A nanobody against a rhodanese-like protein

The target is a rhodanese-like domain-containing protein from Bacteroidota.

Target sequence: MDHCEIPRWQMIKSTLNNLSFDDFVKGCQSDSESVCLDVRTKEEYDGWHLPSAINLNYLSNTLADDLEKLSKNKTHYVYCRTSRRSLRICQLLKNMGFKKVFHLEDGVKDHIGG

Starting nanobody, numbered sequentially along the chain: QVQLVESGGGLVQAGGSLRLSCVVSGSIENYNQMGWYRQAPGKQRELVAAIQRNGITAYVDSVKGRFTISKDNAKKTVYLQMNSLKPEDTADYFCNLVERGRIIDKVWGQGTQVTVSS

This is the structural model for those sequences.
Amino acid sequence: MDHCEIPRWQMIKSTLNNLSFDDFVKGCQSDSESVCLDVRTKEEYDGWHLPSAINLNYLSNTLADDLEKLSKNKTHYVYCRTSRRSLRICQLLKNMGFKKVFHLEDGVKDHIGG
Amino acid sequence: QVQLVESGGGLVQAGGSLRLSCVVSGSIENYNQMGWYRQAPGKQRELVAAIQRNGITAYVDSVKGRFTISKDNAKKTVYLQMNSLKPEDTADYFCNLVERGRIIDKVWGQGTQVTVSS
């Protein structure tokens, strides 16, 4: 009989609004009321970040409090280096009732610096 | 508190140039990015150009090659040099800052109007 083993992270990813780099950046740039959320470390963010991104470190001891400060009615574009941290944050935001959440497929690792 | 004051807007013919300035009242040591957005009537405010604290710049495709963002940290000022202006560049232009290590909101100025006549 058929066997279909889909890794849990792929199941989670399939429930998200995943965008290519170009579409993600265009989305962030086209609406100043949207939030471009860099969930990498402060050190990663300080070295380079997408234009107008704000930093909300996934590893922060205050992560839950920081997420609660975000406006649920705004569109959120969420990225990290490779997508692992951002995938988790997108899932959390959806579970918290955020209206529009977009995930950067494959992260920014191939775009840093430029 | 930090305040931003934009200036340098005005009426210019297509093909002309303008230089926008944004003066920051307060310390810029706490900001990771300065930038320019614009809003045309009936449209959302969109990014035009950004400059990070370490000098990295980014531009929206429609202005690449025509606009240049720069900063003068001693004067707490960010500039937008706009060359080869087109009627579609007509908008209110807003300066902003993204705070370093801070959370969720950008700091905005009041804007300066740029009108490009054909």

Every structure and binding outcome here is a computed prediction, and none comes from an experiment.

The first round makes Q52N+G101R+R102Y in the binder. Gln52, in CDR2, rests against target His49 and hydrogen-bonds to its backbone. In CDR3, Gly101 has no lasting contact and Arg102 grazes target Asn55. The prediction is that these mutations greatly weaken binding. No reliable binding geometry emerges, and this round alone cannot say which mutation is responsible.

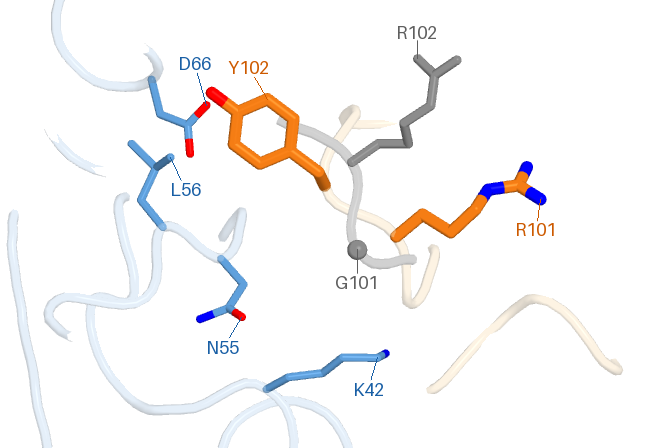
G101R+R102Y, with old side chains in gray, new ones in orange, and target Lys42, Asn55, Leu56 and Asp66 in blue. In every panel, a dashed line is a polar contact in that particular model; only those that persist from model to model count as bonds in the text.

Round two, again from the starting design, tries I103A. The binder's Ile103 brushes target Ile54, Asn55, Asp66 and Lys69. The binder bearing I103A is predicted to engage the target about as tightly as the best design so far, and the mutation is not kept. Alanine retains only a glancing contact with target Ile54, which suggests that the larger side chain contributes little in this design.

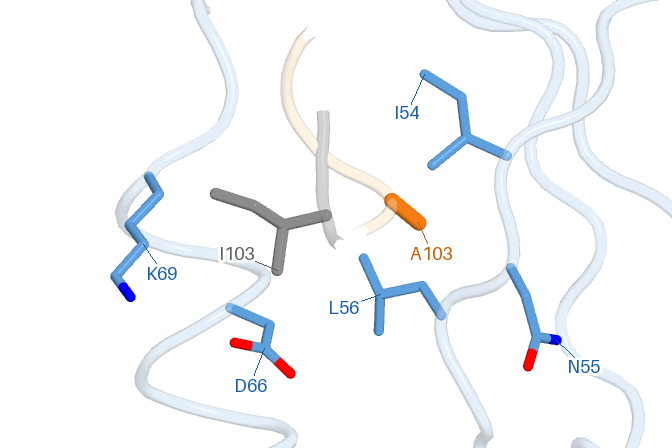
I103A beside target Ile54, Asn55, Asp66 and Lys69.

Round three makes Q52N alone, changing the glutamine that meets target His49. The computed effect on binding, judged against the best design so far, is a large reduction. The variant cannot be placed on the target with confidence. Asparagine keeps the amide but is one methylene shorter, so it probably cannot reach the target backbone while the rest of the binder stays seated. This mutation could account for the first round by itself.

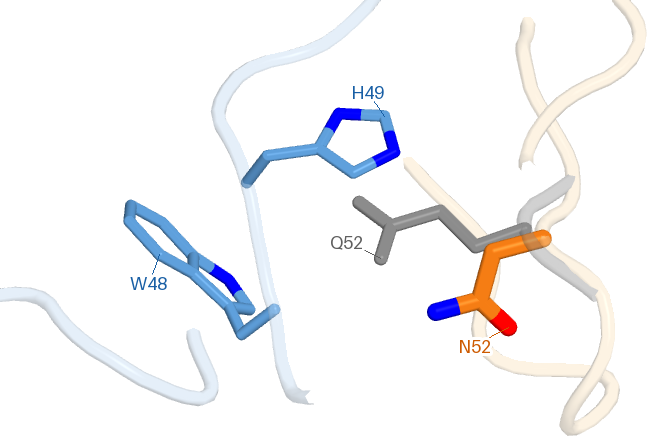
Q52N, laid onto the earlier pose, beside target Trp48 and His49.

Round four tries N54S+R100L. The binder's Asn54, in CDR2, hydrogen-bonds to the backbone of target Gly47, while its Arg100, in CDR3, forms a salt bridge with target Asp46 near the like charge of target Lys42. The modelled interface after these mutations is plausibly less stable. The new contacts are uncertain. Serine has less reach and leucine has no charge, so either could cost a polar interaction.

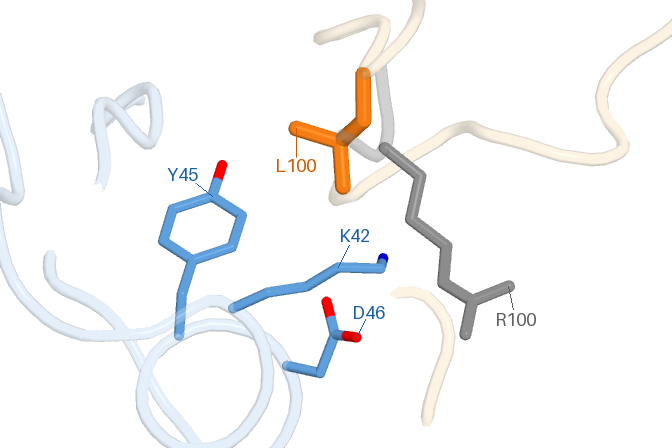
R100L, laid onto the earlier pose, beside target Lys42, Tyr45 and Asp46.

Round five combines Q52N+N54S+I104L. The two CDR2 residues bond to the target backbone at His49 and Gly47, and the binder's Ile104 lies against target Leu70. The short version of the prediction: likely much worse binding. No dependable pose results. Q52N is probably sufficient to explain this, so little can be learned about its companions.

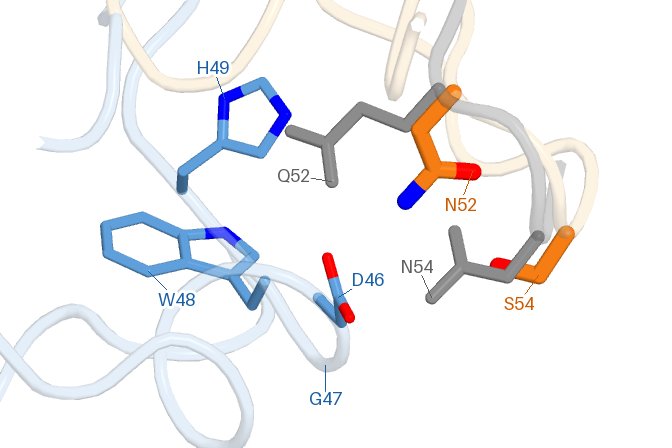
Q52N+N54S, laid onto the earlier pose, beside target Asp46, Gly47, Trp48 and His49.

Round six makes Q52S, again replacing the partner of target His49. By prediction, the binder with Q52S should bind far less avidly than the best design so far. Its placement is unresolved. Serine can form hydrogen bonds, but it presumably lacks the length to bond and pack as glutamine does.

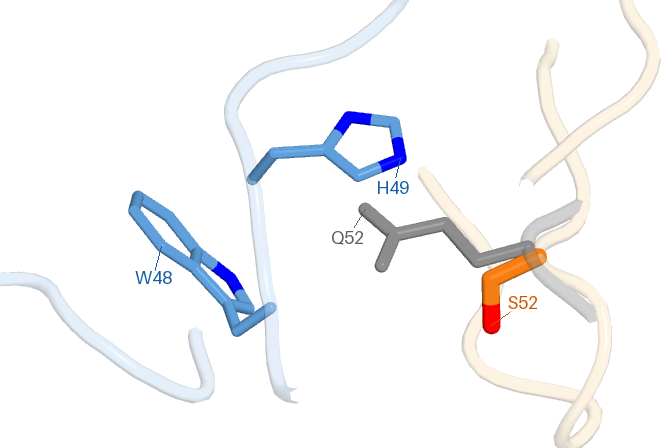
Q52S, laid onto the earlier pose, beside target Trp48 and His49.

Round seven alters CDR1 with E29S+N32I+Q33F. The binder's Glu29 has no regular partner, and its Asn32 leans on target Tyr45 and hydrogen-bonds to target His49. Its Gln33 lies against target His49 and Pro51 and bonds to both the backbone and side chain of target Ser52. The expectation is that these mutations sharply weaken binding. No clear pose is found. Replacing two amides with hydrophobic groups plausibly strips away useful hydrogen bonds, though the individual effects cannot be separated.

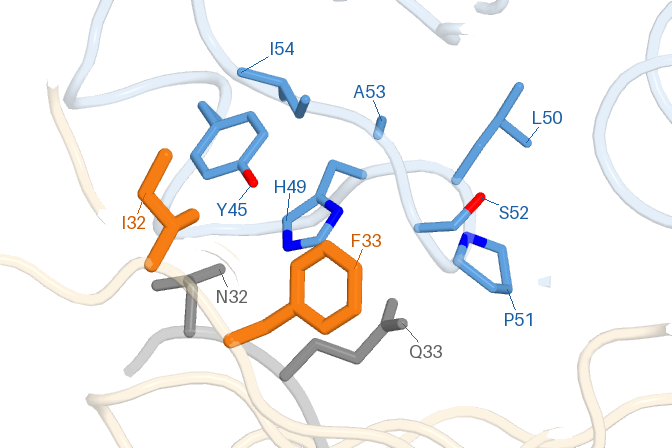
N32I+Q33F near target Tyr45, His49, Pro51 and Ser52.

Round eight tries Q52T+R100L, changing the glutamine at target His49 and the arginine paired with target Asp46. The binder bearing both is computed to engage the target far less tightly than the best design so far. Its contacts cannot be assigned. Short, branched threonine may share the problem of reach, and the lost charge may add to it.

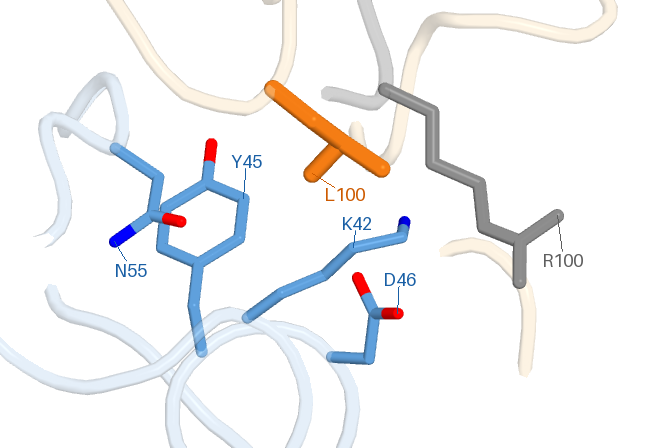
R100L, laid onto the earlier pose, near target Lys42, Tyr45, Asp46 and Asn55.

Round nine applies G101R+R102Y to the still unchanged starting design, where Gly101 has no steady partner and Arg102 only skims target Asn55. The predicted effect on binding is an improvement, and both mutations are carried forward. The binder's Arg101 now forms a salt bridge with target Asp66, while its Tyr102 packs against and hydrogen-bonds to target Asp66 and Lys69. CDR3 appears to gain a hold on a charged patch it had hardly used, though neither mutation can take sole credit. In the first round, Q52N evidently masked this benefit.

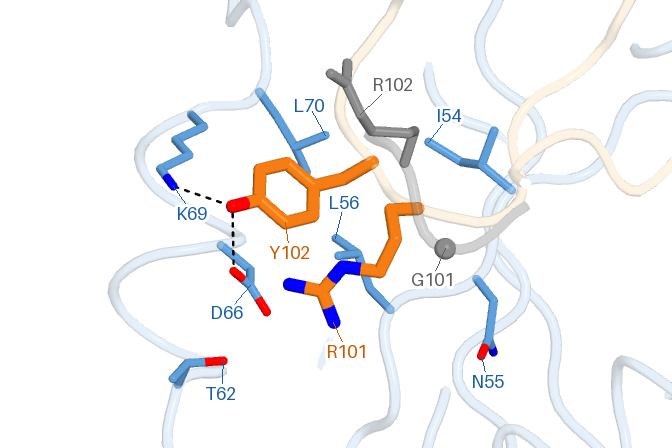
G101R+R102Y, with the old binder laid onto the new pose, near target Asn55, Asp66 and Lys69.

Round ten makes N32F, replacing the asparagine that contacts target Tyr45 and His49. The modelled interface after N32F is plausibly much less stable than in the best design so far. There is no trustworthy pose to inspect. A ring might seem a natural neighbor for tyrosine, but phenylalanine is probably too bulky or too nonpolar for this site.

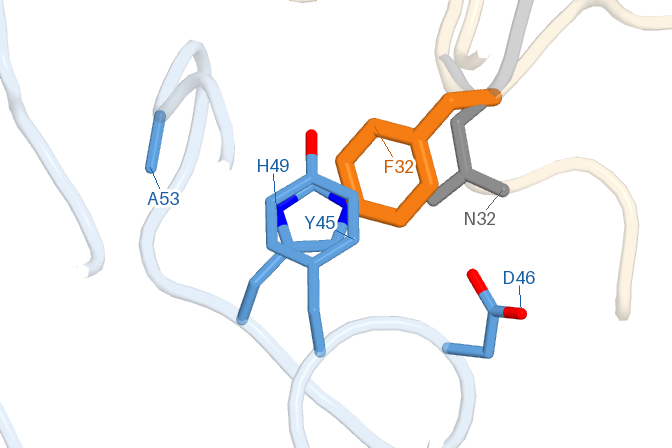
N32F, laid onto the earlier pose, beside target Tyr45, Asp46 and His49.

Round eleven makes N32D+E99D+Y102L. The binder's Asn32 meets target Tyr45 and His49, its Glu99 in CDR3 grazes target Ile54, and its Tyr102 bonds to target Asp66 and Lys69. The short version of the prediction: likely better binding, and all three mutations are kept.

The new Asp32 stays against target Tyr45 and trades the histidine bond for a salt bridge with target Lys42, despite the nearby negative charge of target Asp46. The binder's Asp99 and Leu102 make no lasting contact. Elsewhere, its Gln52, Val60 and Ile104 gain packing against target Trp48, Gln29 and Lys69 respectively, while its Gln33 loses the bond to the side chain of target Ser52. Aspartate adds charge with little change in size, making the salt bridge an attractive explanation, but no variant isolates it.

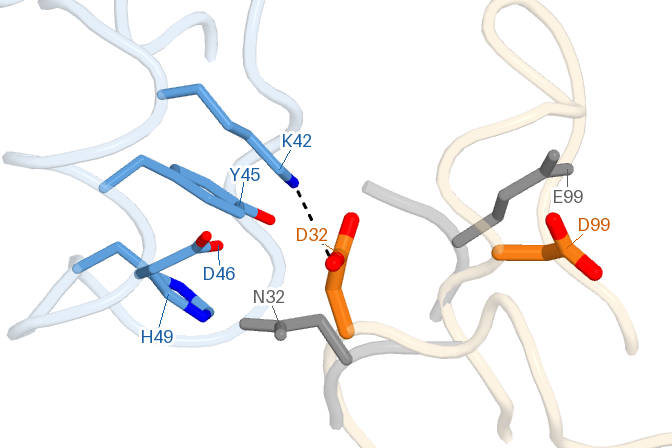
N32D+E99D with target Lys42, Tyr45, Asp46 and His49.

Round twelve makes L102Y, replacing a leucine that has no steady hold on the target. By prediction, the binder with L102Y should bind more avidly than the best design so far, and it takes that place. The restored tyrosine has no persistent contact either, so the contacts do not explain the gain. The result does suggest that the previous round succeeded in spite of Y102L.

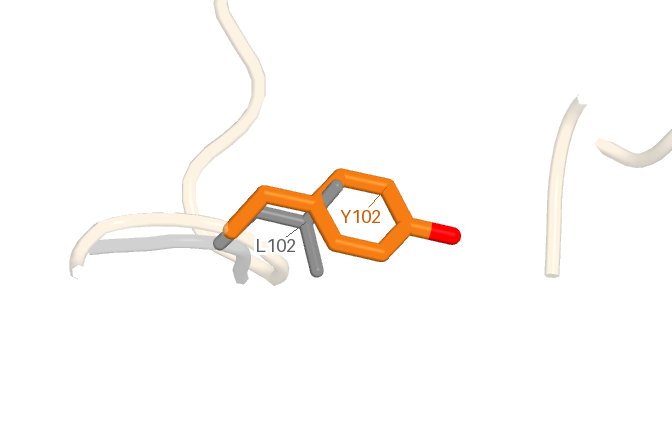
L102Y, with no target residue near enough to be drawn.

Round thirteen tries D99R+R100L+I103A. The binder's Asp99 has no regular partner, its Arg100 now lies against target Lys42 despite their like charges, and its Ile103 rests on target Asp66. The prediction is that these mutations greatly weaken binding.

The binder shifts on the target. Its Leu100 settles against target Ile54 and Leu70, its Ala103 grazes target Lys69, and its Arg99 finds no partner. Its Leu47 and Gln52 gain contact with target Ser52 and Tyr45 respectively, but its Asp32 leaves target Lys42, Tyr45 and Asp46. The new packing and the relief of charge repulsion apparently fail to repay what the shift costs.

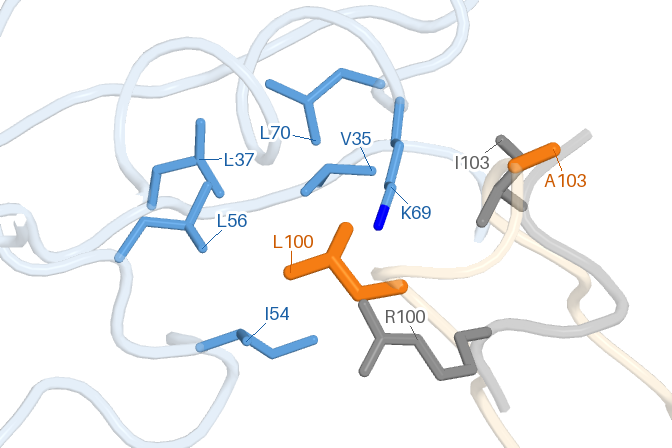
R100L+I103A, with the old binder laid onto the new pose, near target Ile54, Lys69 and Leu70.

Round fourteen makes Q52N in the design from round twelve, where Gln52 touches target Trp48 as well as His49 and retains its backbone bond. The binder bearing Q52N is predicted to engage the target far less tightly than the best design so far. It has no well-defined pose, suggesting that gains elsewhere do not relieve the need for glutamine's reach.

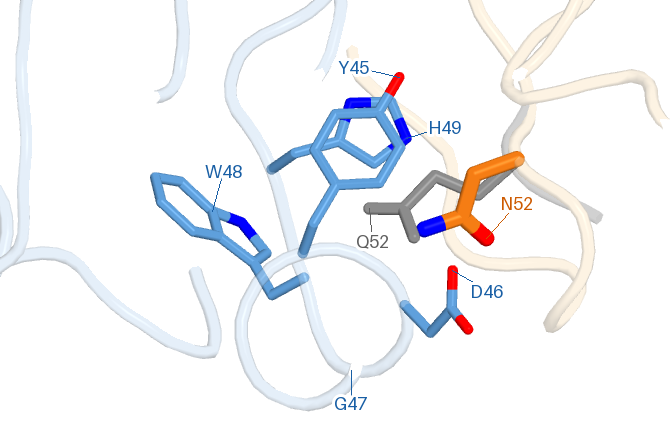
Q52N, laid onto the earlier pose, near target Tyr45, Trp48 and His49.

Round fifteen tries Q52T+R100D, changing that same glutamine and the arginine beside target Lys42. The computed effect on binding, judged against the best design so far, is a large reduction. The geometry is uncertain. Aspartate might in principle complement the lysine, but any such benefit is probably overwhelmed by the loss of glutamine.

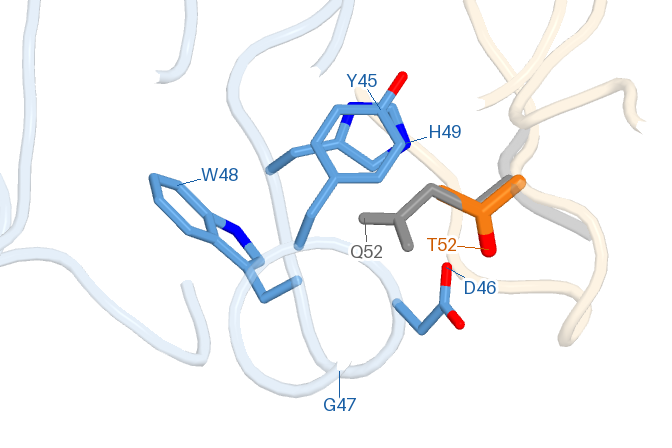
Q52T, laid onto the earlier pose, near target Tyr45, Trp48 and His49.

Round sixteen makes D32G+R100Y+I103M. The binder's Asp32 pairs with target Lys42 and touches target Tyr45, while its Arg100 and Ile103 lie against target Lys42 and Asp66 respectively. The modelled interface after these mutations is plausibly far less stable. No convincing pose remains. Glycine cannot supply the salt bridge and may loosen CDR1, although the CDR3 mutations could also contribute.

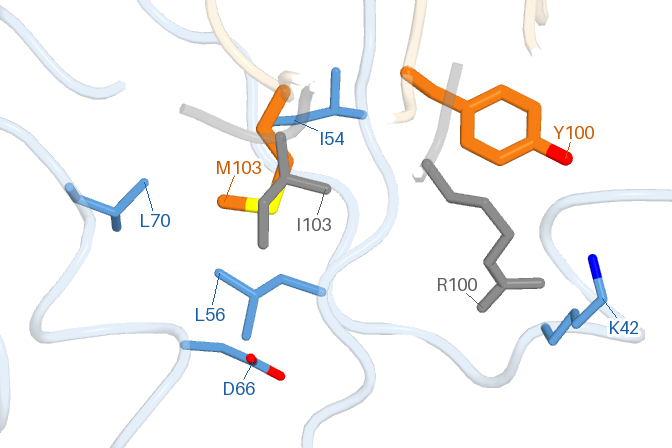
R100Y+I103M near target Lys42, Ile54, Asp66 and Leu70.

The best design overall comes from round twelve and carries N32D+E99D+G101R+R102Y. It is predicted to bind far better than the starting nanobody, with moderate confidence in the modelled interface.

Final sequence: QVQLVESGGGLVQAGGSLRLSCVVSGSIENYDQMGWYRQAPGKQRELVAAIQRNGITAYVDSVKGRFTISKDNAKKTVYLQMNSLKPEDTADYFCNLVDRRYIIDKVWGQGTQVTVSS

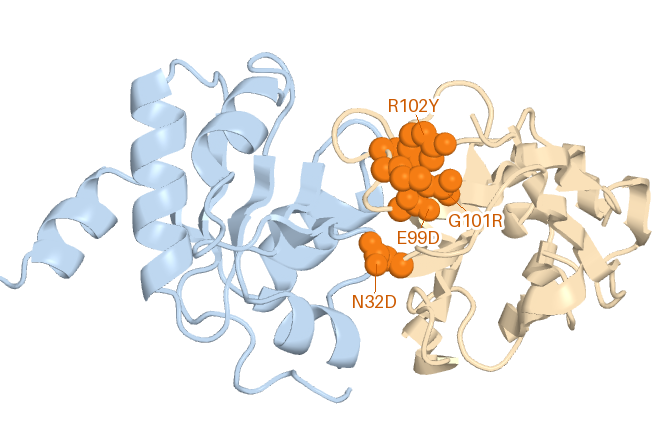
The whole final complex, with the target in pale blue, the binder in pale orange and the side chains that differ from the start as orange spheres.

The predictions most clearly favor glutamine at binder position 52, apparently for its ability to reach the backbone of target His49 while lying against target Trp48 and His49. At binder position 32 they favor a compact polar side chain, with aspartate facing target Lys42 in the best design. In CDR3 they favor Arg101 together with Tyr102, and tyrosine over leucine at position 102, although neither residue holds a steady contact in the final model.

The favored design also keeps binder Gln33 and Asn54, which bond to the target backbone, and Arg100. Every variant replacing one of these fares worse, but none changes it alone. The binder's Ile103 and Ile104 pack against target Asp66 and Lys69, and its framework residues Tyr37, Gln44 to Leu47 and Trp108, which no round alters, meet the target from Gln29 to Ser32. The predictions disfavor shorter side chains at binder position 52, phenylalanine at position 32, and combinations that replace the CDR1 amides with hydrophobic groups or draw binder Asp32 away from target Lys42.